Biochemist: The target is peptide deformylase from Clostridia, the enzyme that removes the formyl group from newly made proteins.

Its sequence is: MPVLQIRKIGDPVLRSKAKPVTEITKKTLSLIDNMVETMYQAEGVGLAAPQVGVSKRIIVVDTGEGQGLIELINPEIIETEGKDIMEEGCLSVPGQTGKVIRASKVTVKGLNRGGKEVRIRAEGFLARAFQHEIDHLNGILFIDKVVRIGEEMI

The starting minibinder is: MDAKELVREYRDNPENVREYVEQSLTEEEFRAVVAEFRSIGDYRALHRFRMIFLAREGLRPPFIKM

Backbone model:
């Protein structure tokens, strides 16, 4: 059953702080595999475990840059640099977009599926995707950060 | 090359069409190929294909969801 239901705005799981993964088990790896398939079938470039109803600190990202598919367990942004503004959308907030200011560069650390620490320096769209997905782990949706341009955006 | 042939080659032997996709594919062809990938349900190949084209065009349209 590789494709999971994507939870939508209003679901409490999207507003909870996800818990760290303390042990990488076969269930952990199966969840990651299912998240990856769910992301691709939804034609997205990122997905966080809360978006599939699992309150754990796991993200998957594939913007077609760098290493291709990136799977991170317990991801943490350890450096940020610069600012950029771009339109964002979210698989969990259908029909809405908005401009969001984010760091233009980030360094993210986390564990790969083998339990080994990796550090990834990201720029541009990949940096934005990491920040977006890590926000999900803290119960933050992009609509919380949409920039107002003199009027209500929603 | 029509969209069904391009999809088949991209799925089976992506290296055979990589240069065409990276350099020559038109927007009209891109849309036809995307429709074919969706029709057959090959979302992994669709993803790679979309990211190549969007990188060529500077990731502008359509907006990509996270």
């Amino acid at each position: 059953m590789p494709v999971l239901q994507i939870r939508k705005i209003g679901d409490p799981v999207l507003r909870s702080k996800a818990k760290p993964v303390t042990e990488i088990t076969k269930k952990t790896l199966s969840l990651i595999d299912n998240m990856v398939e769910t992301m691709y079938q939804a034609e997205g470039v990122g997905l966080a475990a809360p978006q599939v109803g699992v309150s754990k600190r796991i993200i998957v990202v594939d913007t077609g840059e760098g290493q291709g598919l990136i799977e991170l367990i317990n991801p943490e942004i350890i450096e940020t640099e610069g600012k950029d503004i771009m339109e964002e959308g979210c698989l969990s907030v259908p029909g809405q977009t908005g401009k969001v200011i984010r760091a233009s560069k980030v360094t993210v650390k986390g564990l790969n599926r083998g339990g080994k620490e990796v550090r990834i320096r990201a720029e541009g769209f990949l940096a934005r995707a990491f920040q977006h997905e890590i926000d999900h782990l803290n119960g933050i949706l992009f609509i919380d950060k949409v920039v107002r341009i003199g009027e209500e955006m929603i | 090359m029509d969209a069904k042939e391009l999809v088949r080659e991209y799925r089976d032997n992506p290296e055979n069409v990589r240069e065409y996709v990276e350099q020559s594919l038109t927007e009209e062809e891109f849309r036809a190929v995307v429709a074919e990938f969706r029709s057959i349900g090959d979302y992994r190949a669709l993803h790679r294909f979309r990211m190549i084209f969007l990188a060529r065009e500077g990731l502008r349209p359509p907006f990509i969801k996270m």

Where does it sit?

Structural biologist: At a site combining the target's nonpolar V45, L91 and F125 with acidic residues such as E43, D62 and E88. The binder uses mainly its fourth helix and C-terminal loop. All the structures and binding effects here come from computation, not measurement.

Biochemist: Does the F63K variant lose affinity for the target?

Structural biologist: No, predicted affinity is preserved. The binder's F63, in the loop, only grazes target T97, and lysine finds no lasting partner, so the ring seems to contribute little. The starting sequence remains the working design.

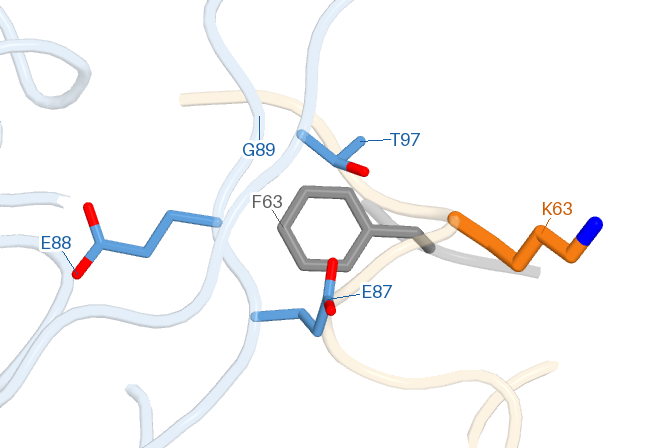
F63K, with the old side chain in gray, the new one in orange, and target E87, E88, G89 and T97 in blue. Only one of the repeated predictions is pictured each time, with dashes for its possible hydrogen bonds; only those that persist from model to model count as bonds in the text.

Biochemist: Would dropping H47K from the panel mean missing a better binder?

Structural biologist: No, drop it; predicted binding declines. On helix 4, the binder's H47 rests against target Y40, V45 and D62 and hydrogen-bonds to the D62 backbone. Lysine keeps that bond and adds one to the target's G44 backbone, but loses V45. The compact ring's fit may matter more than an extra hydrogen bond.

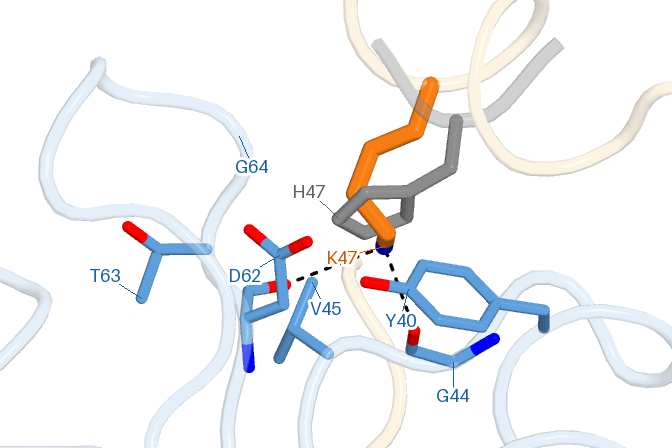
H47K beside target Y40, G44, V45 and D62.

Biochemist: If H47R were the only difference from the working design, would binding remain the same?

Structural biologist: No, it is predicted to fall sharply. No reliable bound arrangement emerges, so there are no new contacts to interpret. Arginine may be too long for the space histidine occupies.

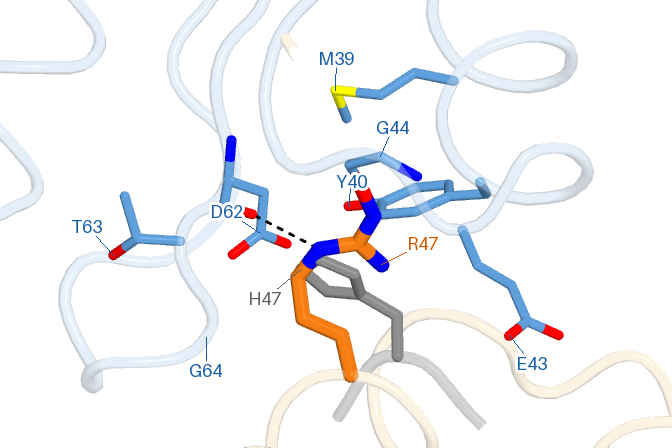
H47R with target Y40, E43, G44 and D62.

Biochemist: Does R44L+L59I+F63M lose affinity?

Structural biologist: Yes, predicted affinity drops. Leucine at binder position 44 still touches target Y40 but cannot make arginine's salt bridge to E37. Neither new loop residue holds a steady contact. The missing bridge is a plausible cause, though the mutations come together and binder R48 gains a bridge to target D62.

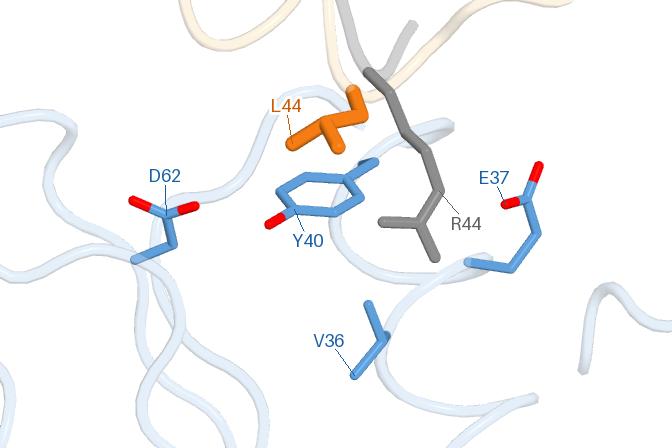
R44L near target V36, E37, Y40 and D62.

Biochemist: Would I miss a better binder by leaving out H47Q+R50E+I64K?

Structural biologist: No, modelled binding is far worse, and the binder cannot be placed with confidence. Originally, its R50 hydrogen-bonds to the target's E43 backbone and its I64 lies against target V45 and F125. An acid near E43, a charge on that nonpolar patch and removal of the histidine could each hurt.

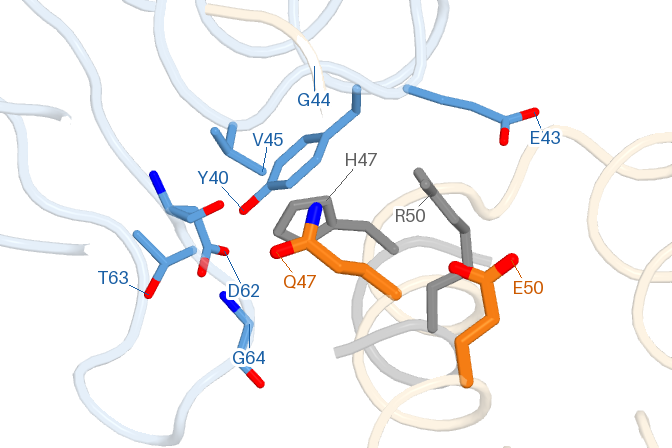
H47Q+R50E with target Y40, E43, V45 and D62.

Biochemist: With only R50Y+M66S changed, would binding stay the same?

Structural biologist: No, a large decrease is predicted. The binder's terminal M66 fills a pocket lined by target V45, E88, F125, A129 and H132. Serine trades that packing for a contact with target G46 and hydrogen bonds to H132 and E133, among others. Tyrosine at binder position 50 loses the bond to target E43. An underfilled pocket could be costly, but either mutation may contribute.

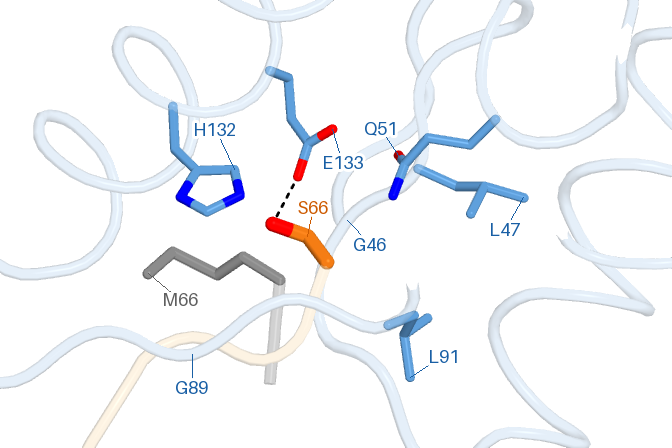
M66S among target G46, Q51, H132 and E133.

Biochemist: Does H47N+K65R+M66Y give up affinity?

Structural biologist: Yes, it is predicted to bind less well. Binder R65 keeps lysine's contacts with target V45 and L91, and binder Y66 occupies the pocket, touching target R128 in place of F125. Asparagine retains the bond to target D62 but loses histidine's packing. Given the earlier position 47 variants, I suspect that loss.

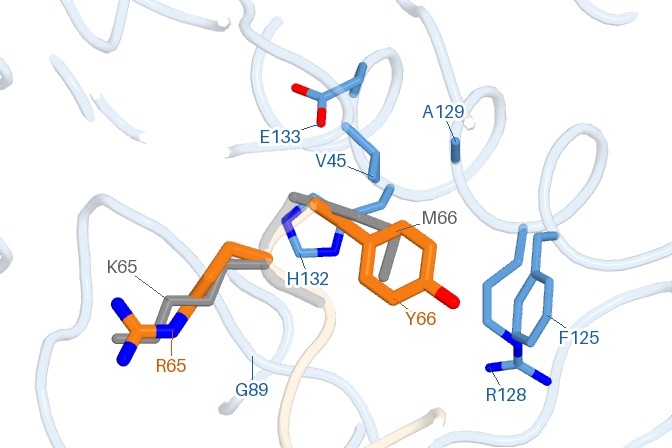
K65R+M66Y with target V45, G89, R128 and H132.

Biochemist: If I drop A55R, do I miss a better binder?

Structural biologist: Yes, keep it; it is predicted to bind better. Alanine at this helix 4 position has no stable contact, whereas arginine reaches the target's T63 backbone with a hydrogen bond. Its charge probably also suits the acidic surroundings. Binder P61 gains contacts with target E87 and E88 too. A55R joins the working design.

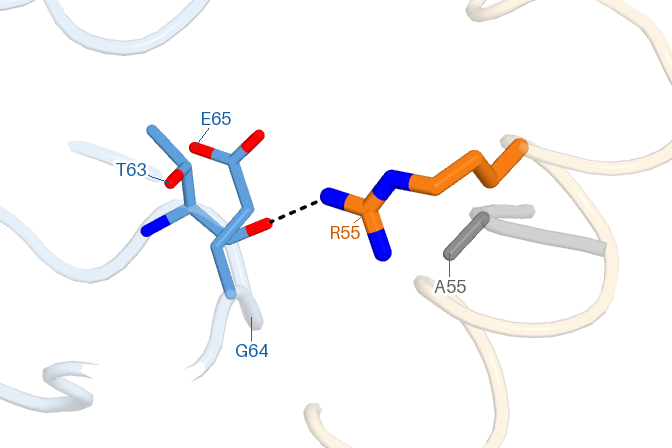
A55R beside target T63, G64 and E65.

Biochemist: If M66F were the only further change, would binding remain the same?

Structural biologist: Yes, about the same in the prediction. Phenylalanine touches the same pocket residues as methionine, while its backbone exchanges a hydrogen bond with target H132 for one with L91. The pocket apparently accepts either a ring or a flexible nonpolar chain. The working design keeps methionine.

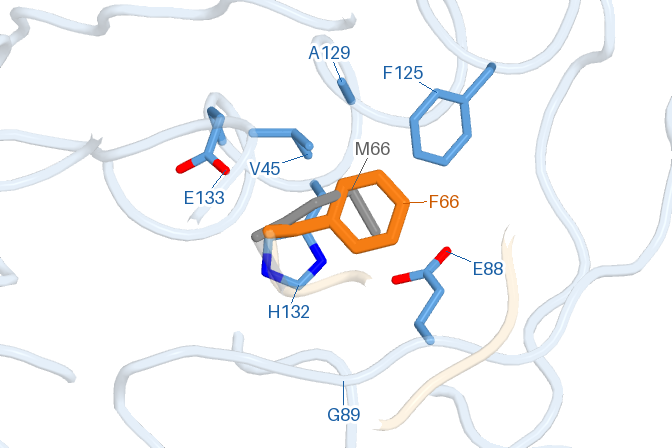
M66F among target V45, E88, F125 and H132.

Biochemist: Does R60L+P61G lose affinity?

Structural biologist: No, it gains predicted affinity. Binder R60 has no steady partner, but leucine settles against target F125. Glycine gives up proline's packing on target E87, E88 and T97, merely brushing M86 and E87, and binder L59 and M66 lose touch with target F125. Leucine may cover that ring better, or glycine may let the loop adjust. Both mutations carry forward.

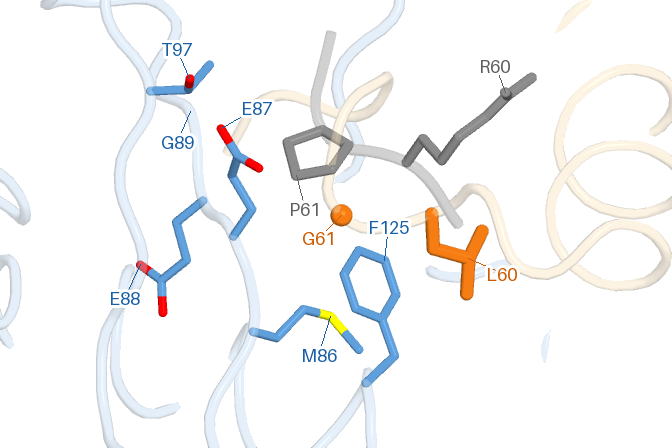
R60L+P61G near target M86, E87, E88 and F125.

Biochemist: Would omitting R44L+M51H+R55E cost me a better binder?

Structural biologist: No, predicted binding declines steeply. In the working design, R55 now forms a salt bridge with target E65; glutamate puts like charges together there. Leucine removes the bridge to target E37, and histidine loses methionine's contacts with target V45 and F125. Repulsion and lost packing could both contribute.

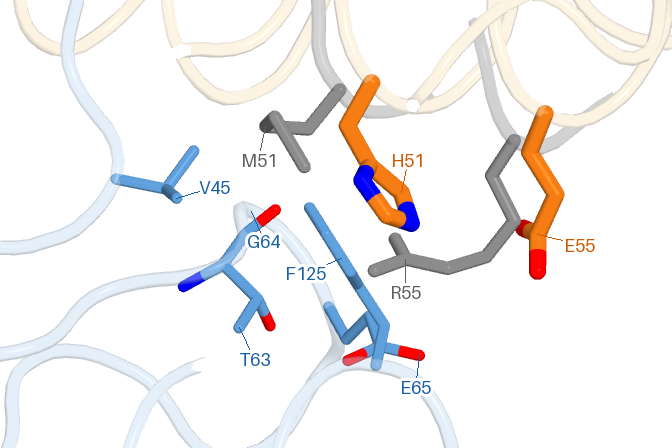
M51H+R55E with target V45, T63, E65 and F125.

Biochemist: Would Y43F+L46V+R55G leave binding unchanged?

Structural biologist: No, it is expected to decrease. Binder F43 still meets target Y40 and Q41, and binder V46 still meets target E43. Glycine loses all of arginine's contacts with target T63 and E65 and generally destabilizes helices, making it the likeliest cause, though it isn't tested alone.

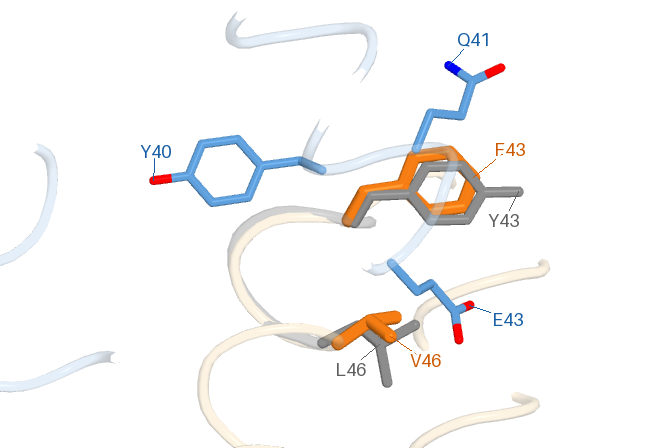
Y43F+L46V beside target Y40, Q41 and E43.

Biochemist: Does K65R alone lose affinity?

Structural biologist: No, computed affinity holds. Both residues lie against target G89, C90 and L91 and make a backbone-to-backbone hydrogen bond with V45. Either long basic side chain seems to serve, and the working design is unchanged.

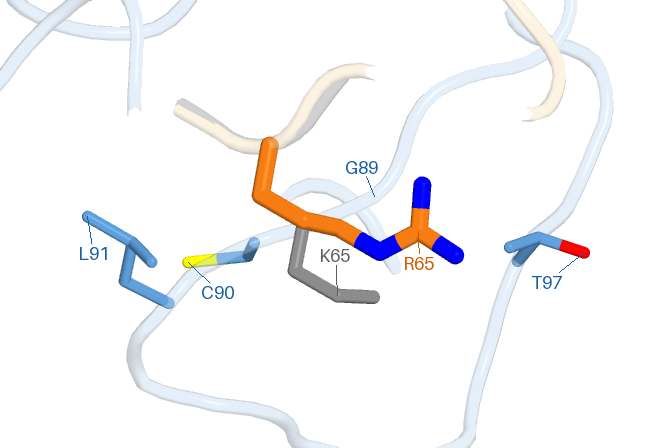
K65R alongside target G89, C90 and L91.

Biochemist: Would skipping R44P+R55H+G61Q mean overlooking a better binder?

Structural biologist: No, predicted binding weakens. Histidine keeps the bond to target T63, and glutamine packs against target M86, but replacing the two arginines removes the salt bridges to target E37 and E65. Those losses may explain it, and proline could also strain helix 4.

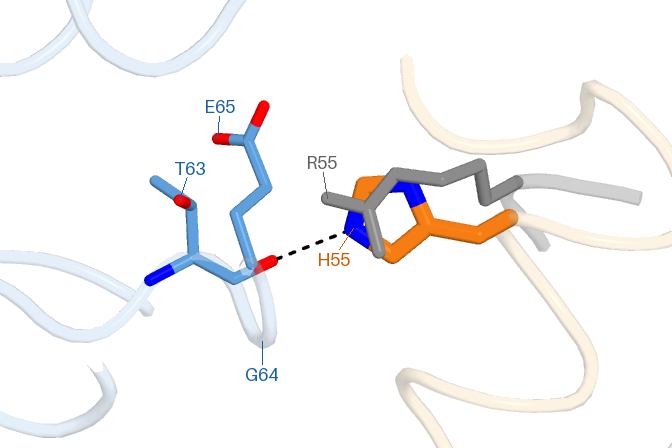
R55H next to target T63, G64 and E65.

Biochemist: With I64R as the sole difference, would binding hold steady?

Structural biologist: No, the prediction is a decrease. Arginine still touches target V45 and F125, but its charge probably suits them poorly. Other contacts shift as well: binder L60 loses target F125, and binder M51 and R55 lose their contacts with target T63.

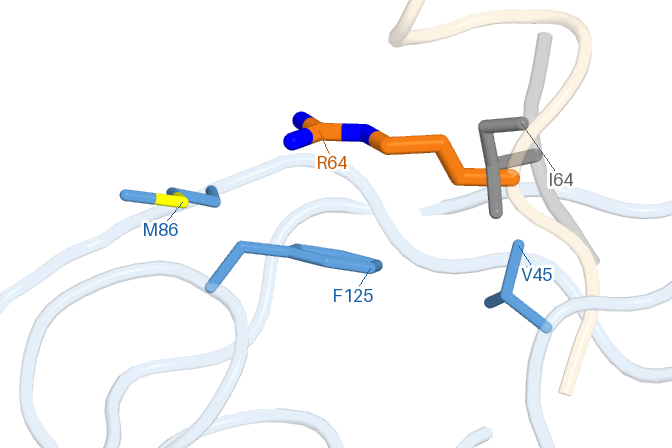
I64R near target V45, M86 and F125.

Biochemist: Does I64A+K65R+M66Y lose affinity?

Structural biologist: No, predicted affinity rises, and this becomes the working design. Alanine keeps isoleucine's contacts with target V45 and F125, and arginine keeps lysine's. Compared with methionine, tyrosine adds packing against target F125 and R128, and its backbone bonds to L91 instead of H132. A smaller residue at binder position 64 might make room for the ring, but no single mutation can take the credit. K65R+M66Y also appears in the weaker H47N variant, so context seems to matter.

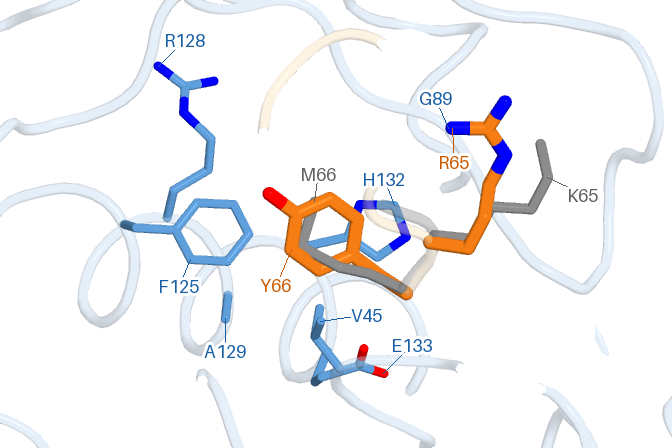
K65R+M66Y among target V45, F125, R128 and H132.

Biochemist: If I set aside R38S+R44M+Y66F, am I missing a better binder?

Structural biologist: No, predicted binding is much weaker. Serine removes the salt bridge from binder helix 3 to target E43, and binder L46 and R50 also lose contacts with that glutamate. Methionine still touches target Y40; phenylalanine keeps the pocket packing, though a backbone bond to target Q51 goes. I suspect the loosened hold on E43, without excluding the other changes.

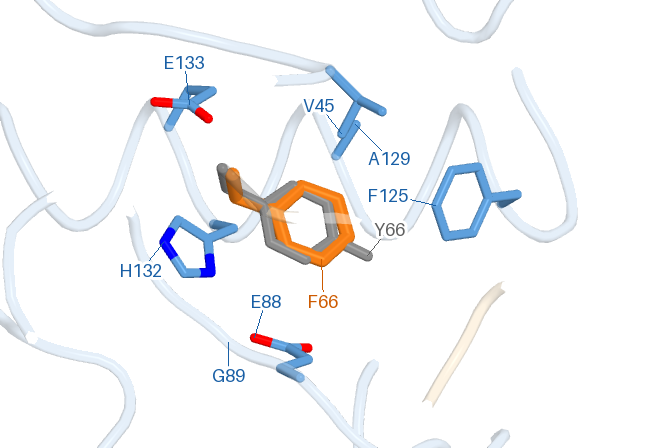
Y66F among target V45, E88, F125 and H132.

Biochemist: Which design is best overall?

Structural biologist: The one carrying A55R+R60L+P61G+I64A+K65R+M66Y. It is predicted to bind far better than the start, with a confidently modelled interface.

Its sequence is: MDAKELVREYRDNPENVREYVEQSLTEEEFRAVVAEFRSIGDYRALHRFRMIFLRREGLLGPFARY

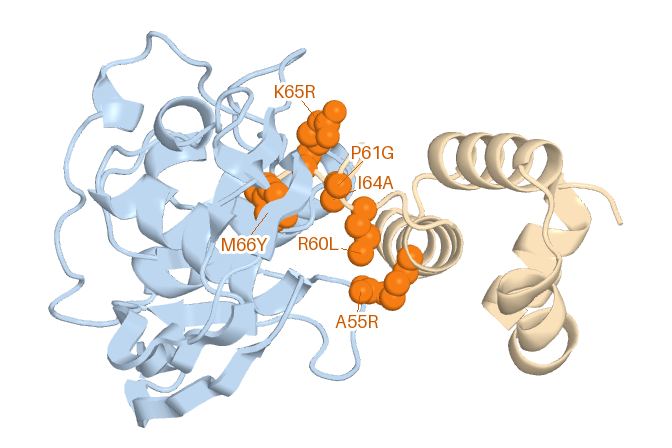
The final complex, with the target in pale blue, the binder in pale orange and side chains that differ from the start as orange spheres.

Biochemist: So what does this target want from a binder?

Structural biologist: On the helices, the predictions favor arginines facing the target's acids: binder R38 and R50 at target E43, and binder R55 at target T63 and E65. Only R55 is supported by a single mutation. They also favor histidine at binder position 47, against target Y40 and V45, and probably methionine at 51. Keeping binder R44 looks prudent, although its salt bridge is absent from the final model.

In the binder's loop, they favor nonpolar residues at 60 and 64 against target F125, with glycine at 61 accompanying the leucine. Binder position 65 takes lysine or arginine, and 66 suits a large pocket-filling residue, best as tyrosine alongside A64 and R65. The backbones of these last two positions bond to target V45, G89 and L91. The predictions argue against lysine or arginine at binder position 47 and positive charge at 64 and, less directly, against acids at 50 or 55 and a small polar residue at 66.